Fitting a nanobody to a helix and a strand edge

How does a protein loop take hold of a surface that is part grease, part charge and part backbone? That is the problem posed by our target, a DUF4325 domain-containing protein from Enterobacterales. Its site sets hydrophobic helical side chains beside a strand, with lysines on the flanks. A binder has to cover the nonpolar patch while leaving the polar groups with partners or with water.

The target sequence is: MSNVNIKLPRGDLASRRLAIPRRYQIEEAINGSNTVFLDLSEVESISESYADELFGVLTVKYGHEAVLQKVKISGAPKSVVKNIAIVIQRRKNEMLKKSVSVGSSFSYLATC

The starting nanobody is: QVQLVESGGGSVQPGESLRLSCQASGRSFSDLSMAWYRQAPGKQRELVARILPIGLEYYGDSAWGRFTISRDNTRNTVYLQMTSLNVEDTAVYYCNGIDGRDFGDLNARHYWGRGTQVTVSS

Predicted structure:
Amino acid sequence: MSNVNIKLPRGDLASRRLAIPRRYQIEEAINGSNTVFLDLSEVESISESYADELFGVLTVKYGHEAVLQKVKISGAPKSVVKNIAIVIQRRKNEMLKKSVSVGSSFSYLATC
Amino acid sequence: QVQLVESGGGSVQPGESLRLSCQASGRSFSDLSMAWYRQAPGKQRELVARILPIGLEYYGDSAWGRFTISRDNTRNTVYLQMTSLNVEDTAVYYCNGIDGRDFGDLNARHYWGRGTQVTVSS
């Protein structure tokens, strides 16, 4: 198993547009069957929009289990970790709601 | 109430591996943010690794690349797999739990185990 280390930029990560190239780095590593270690030691804060582009979009594309298995973090303040977890959870919940709606013919899970 | 009991500590030589386990008793283990902390003599307690209820893993500087946290919600257990151990890893390792809804809250209730000793000596 190979590890790929990606260091996120210093300071306050606020712009969704600036998260896009970092998300592509993570995707490339995941598609190469690597575990990705994200170094957040210089990150002071992360907006919901940046976190959603970086982690939320990955969750939608690959599913939450794959993202959590393949992507690990270090160095981040607790508030940054919490915001990342919130974004992943939110997107996971959205995927479950869409799955229930789309798969109503197989949805013995839902009592709706 | 949650009770935490660590096991798997011991003495090893540098470069060896060790796996710590923490058994939780009580309800709602799957809702806890679980962590390993350690404290070496004369030093402050430091976070080694944390795993949130959703499964997001977070590592302290000392653990990154060498240690792996994992959880098994069916067995109410959190693990710390330690590899490439060195003398500086000698410490008492503590299991920690926080209700996941309270993670990041200054007033969050922490649950602590009594610790397990890890000693790395040549």

Each chain is numbered sequentially, without an antibody numbering scheme. Nothing here has been assayed: every structure and every effect on binding comes from a model.

At the start, CDR2 makes most of the contacts. Its L52, I54 and L56 cover helical residues of the target, including L68, V81, A85 and I88. Its E57 and Y59 form backbone hydrogen bonds with target I73, while E57 also makes a salt bridge to target K72 and Y58 lies across target residues 73 to 76 and V81. Framework W64 rests on target F37 and S74, and F103 in CDR3 meets target K78, V81 and K82. All substitutions are in the nanobody, and each mutant is built on and compared with the best design so far, which we call the template.

With I54M/G55Y/E57R/Y59W installed, the nanobody is predicted to be a far inferior binder. The model cannot place it reliably, so we have only the old contacts to reason from. Arginine at 57 would turn the attraction to target K72 into repulsion, and tyrosine at 55 adds a ring where glycine just grazes target L68. Any of the four could contribute.

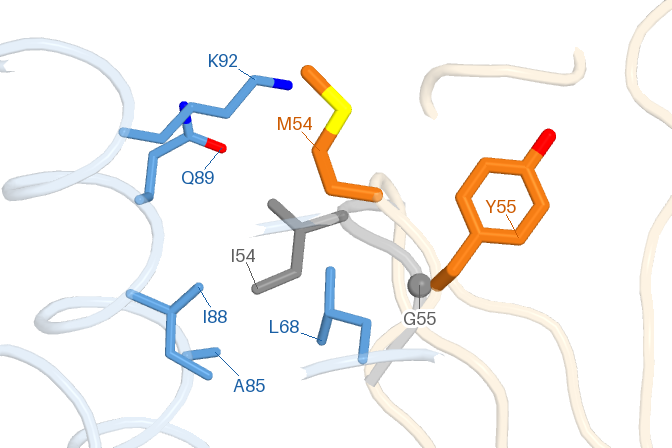
I54M and G55Y are overlaid on the template's pose near target L68, A85 and I88, with old side chains gray, new ones orange and target residues blue. Here and below, any dashes link polar atoms that lie close in one sampled model; some don't hold up in repeat predictions, and the text doesn't count them.

Per the model, L52Y/L56K/Y58I/F103L probably impairs recognition severely. Again no dependable pose emerges. L56 sits among target L68, I73, I84 and A85, where a lysine would likely pay dearly for shedding water, although three other contact residues change with it.

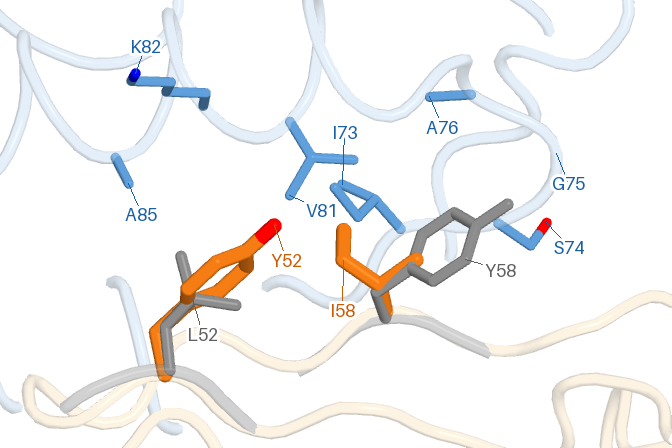
L52Y and Y58I are overlaid on the template's pose beside target I73, S74, V81 and A85.

G55N/Y59S is likely, relative to the template, highly detrimental to binding. Its placement is uncertain too. Serine keeps the backbone that pairs with target I73 but lacks the ring that leans on target K72. Asparagine, meanwhile, may not suit a loop shape that glycine allows.

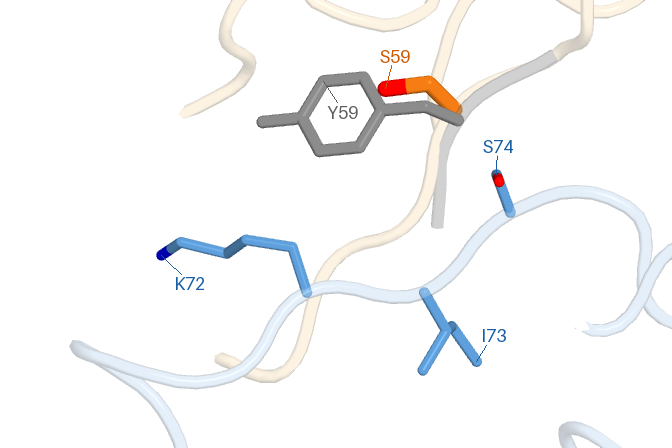
Y59S is overlaid on the template's pose next to target K72, I73 and S74.

G104F is worth a look, because it is predicted to improve binding. The glycine only brushes target K78, whereas the phenylalanine lies against target V81 and K82. Remember that a lysine has a hydrocarbon stem, which a ring can cover while the charged tip stays wet. The neighbors adjust: Y59 gains a hydrogen bond to target S74, and L52, L56 and F103 give up contacts with target V81, A85 and K82, respectively. The newly covered surface apparently outweighs those losses, and this mutant becomes the template.

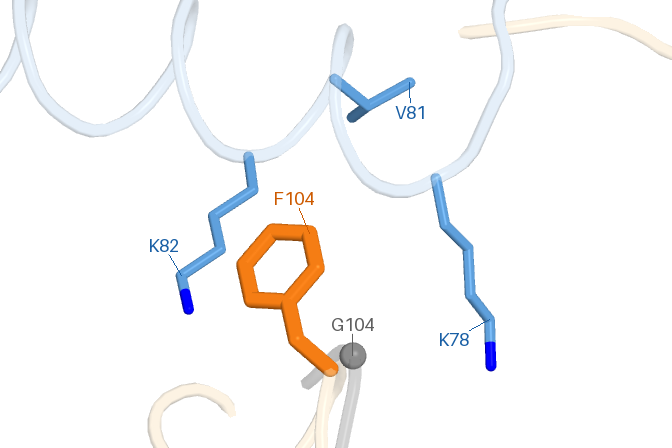
G104F is shown with target K78, V81 and K82.

What happens to predicted binding with I54Y/F104Q is that it falls steeply. No pose can be trusted. Glutamine replaces the ring we just gained with a polar amide, and tyrosine may be too large for the spot I54 occupies against target L68, I88 and Q89.

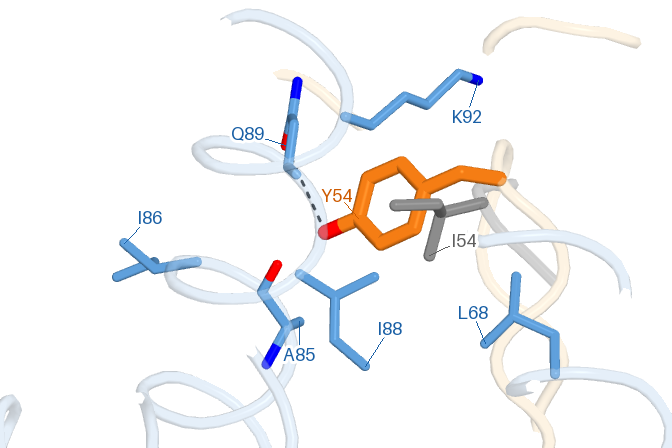
I54Y is shown among target L68, A85, I88 and Q89.

With F29V/L106D installed, we expect a superior binder. Position 29, in CDR1, has no lasting contact with the target before or after. Position 106 goes from none to a light touch on target K78. Attraction between aspartate and lysine is plausible, but no salt bridge appears, and the contacts do not really explain the gain. Both substitutions join the template.

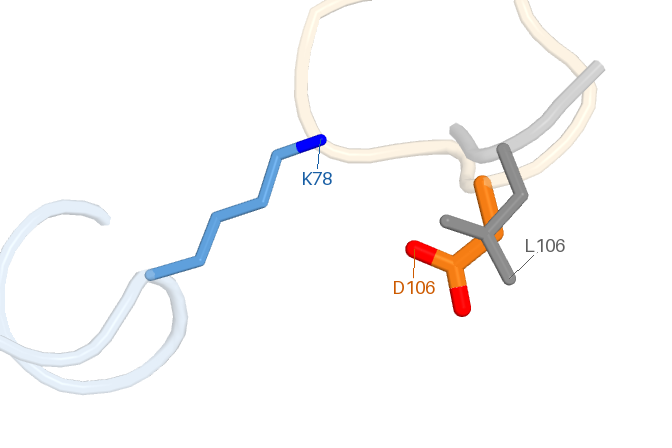
L106D is shown near target K78.

The model suggests that L52I/G55E/Y59H/D105A badly weakens recognition. It finds no convincing arrangement of the pair. Y59, which rests on target K72, becomes smaller and more polar, G55 acquires a charge beside target L68, and an acid near target K78 disappears. We cannot apportion the damage.

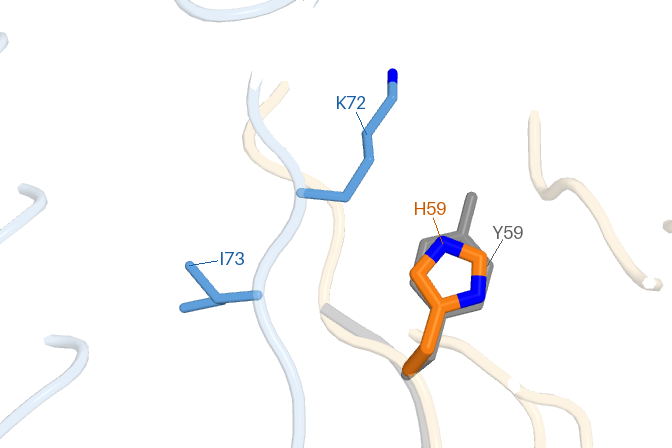
Y59H is shown beside target K72 and I73.

Relative to the template, L56Q/Y58H is likely to be very harmful to binding. This mutant also lacks a reliable pose. In the template, L56 covers target L68 and I73, and Y58 covers target I73 and V81. Those partners offer no side-chain hydrogen bonds, so burying an amide and an imidazole there is probably costly.

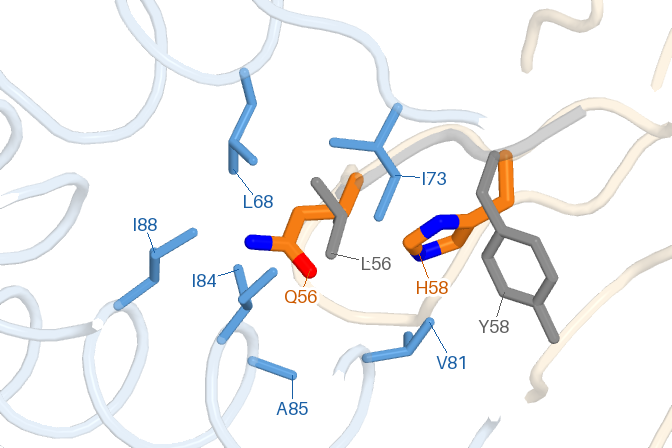
L56Q and Y58H are overlaid on the template's pose near target L68, I73 and V81.

D102L merits a look, because it barely moves predicted binding. Neither the acid nor the leucine keeps contact with the target, which fits the indifference to so large a chemical change. The template stays as it is.

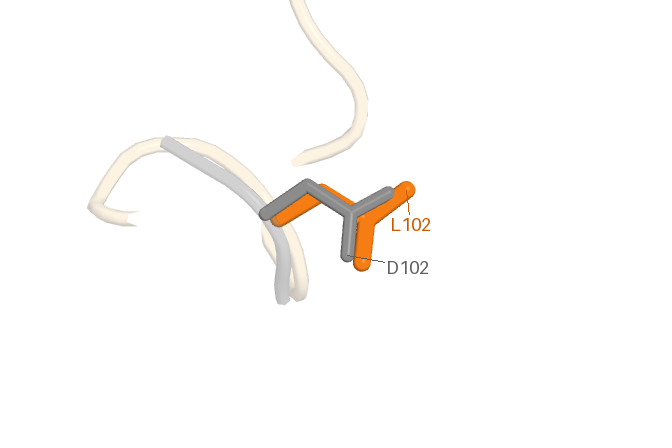
D102L is shown with no target residue close enough to draw.

With I54L, predicted binding stays about where it is. Leucine meets the same target residues as isoleucine: L68, I88 and Q89. At this size, the position of the branch seems to matter little, and the template keeps I54.

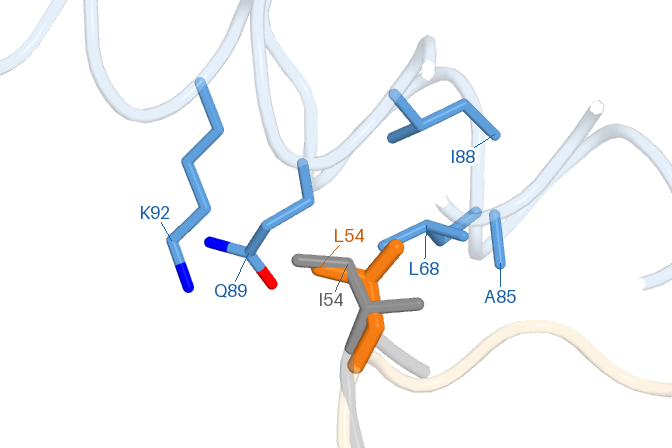
I54L is shown among target L68, I88 and Q89.

Install L56W/D106G, and the computed result is a much poorer binder. Tryptophan keeps target L68 and I73, adds I84 and I88, and hydrogen bonds to the backbone of target V71. Binder D61 also gains a bond to target S74. But E57 loses its backbone bond to target I73, F104 leaves target V81, and position 106 no longer reaches target K78. Perhaps the large ring wedges the strand pairing apart, though losing the aspartate may matter too. Extra contacts need not mean a better fit.

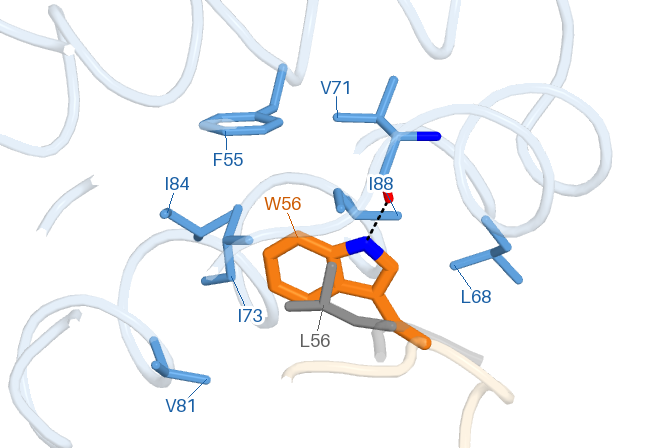
L56W is shown with target L68, V71, I73, I84 and I88.

According to the model, L52I/E57Y/F103Y/F104W probably impairs recognition. There are gains: I52 settles on target V81, W104 extends to target A85, and Y58 bonds to the backbone of target G75. However, Y57 keeps the backbone pairing without the salt bridge to target K72, and Y103 loses the backbone hydrogen bond with target K78. Those polar losses could explain the decline.

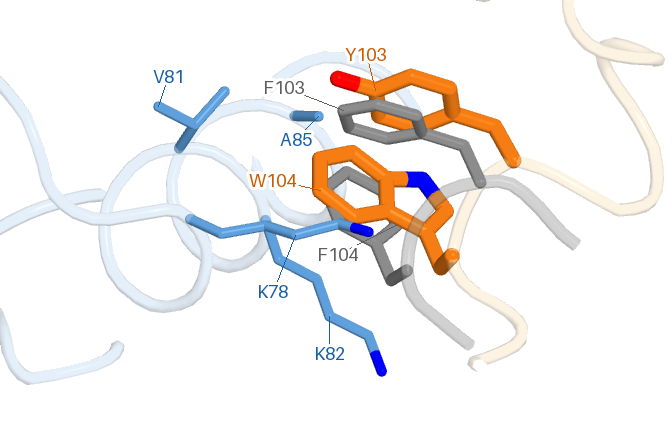
F103Y and F104W are shown against target K78, V81, K82 and A85.

L56F/E57W is likely to be strongly detrimental compared with the template. Phenylalanine adds target V81 and I84 to the leucine's contacts. Tryptophan still touches target K72, but both the salt bridge and the backbone bond to target I73 vanish. That bond has now broken with two different rings at 56, which suggests crowding, although neither ring is tested alone.

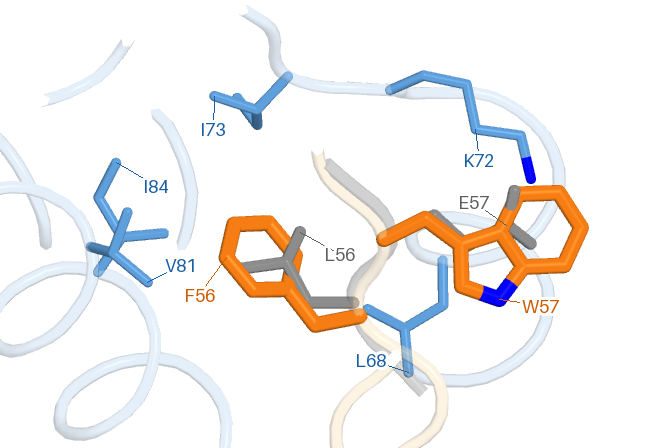
L56F and E57W are shown with target L68, K72, I73, V81 and I84.

G55D/L56N/F103Y/F104L deserves a look, because it sharply lowers predicted binding. The model settles on no clear pose. Two polar side chains arrive beside target L68, and the ring over target K78, V81 and K82 shrinks to a leucine, so both ends of the hydrophobic contact may suffer.

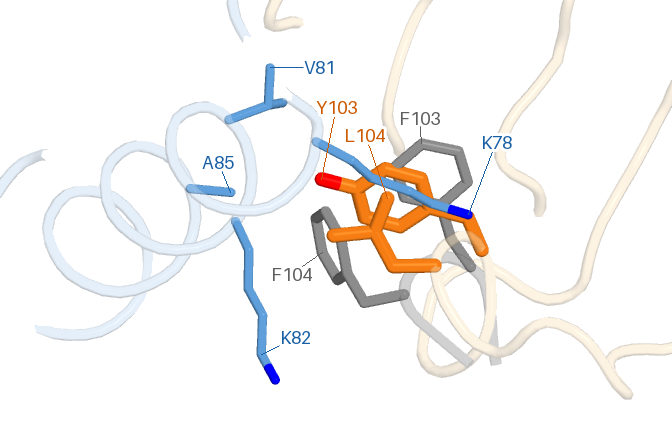
F103Y and F104L are overlaid on the template's pose by target K78, V81 and K82.

What happens with S33V/Y58L/I98V/D102L is that predicted binding goes up. Only position 58 has steady contact with the target, and leucine covers target I73 and V81 just as tyrosine does. An aliphatic side chain may nest better there, or the valines in CDR1 and CDR3 may help shape the loops. D102L does little alone, and the contacts cannot single out a cause. All four are carried forward.

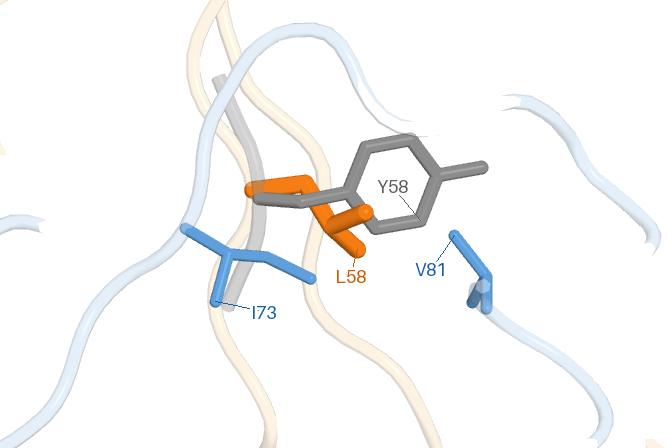
Y58L is shown with target I73 and V81.

With L52V/I54M installed, the nanobody should prove a far inferior binder, by the model's account. Methionine retains the contacts with target A85 and I88, but the shorter valine no longer holds target V81. That gap is a plausible cause, though methionine's flexibility may also cost something.

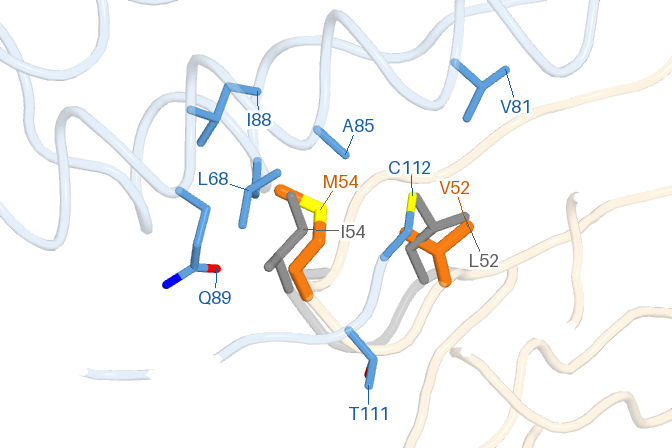
L52V and I54M are shown near target V81, A85 and I88.

The best design overall therefore carries F29V/S33V/Y58L/I98V/D102L/G104F/L106D. It is predicted to bind far better than the starting nanobody, with a confidently modelled interface.

Its sequence is: QVQLVESGGGSVQPGESLRLSCQASGRSVSDLVMAWYRQAPGKQRELVARILPIGLELYGDSAWGRFTISRDNTRNTVYLQMTSLNVEDTAVYYCNGVDGRLFFDDNARHYWGRGTQVTVSS

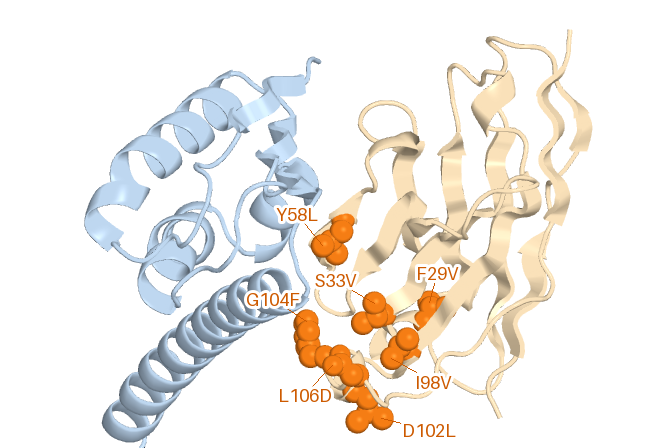
The final complex has the target in pale blue, the nanobody in pale orange and the side chains that differ from the start as orange spheres.

So what does this target want? The predictions favor medium-sized aliphatic side chains over its hydrophobic patch: leucine at binder positions 52, 56 and 58, and isoleucine or leucine at 54. Along the strand, they favor E57 and Y59, paired with the backbone of target I73 and resting against target K72, with W64 packed nearby. In CDR3 they favor phenylalanine at 103 and 104 over target K78, V81 and K82, with the ring at 104 the only gain traced to a single substitution.

They disfavor polar or aromatic residues at 56, a shorter side chain at 52, losing the acid at 57, and replacing G55 or Y59. Those warnings all come from combined substitutions, so hold each one loosely. Broadly, the model favors covering the helical patch while leaving the strand pairing and its salt bridge undisturbed.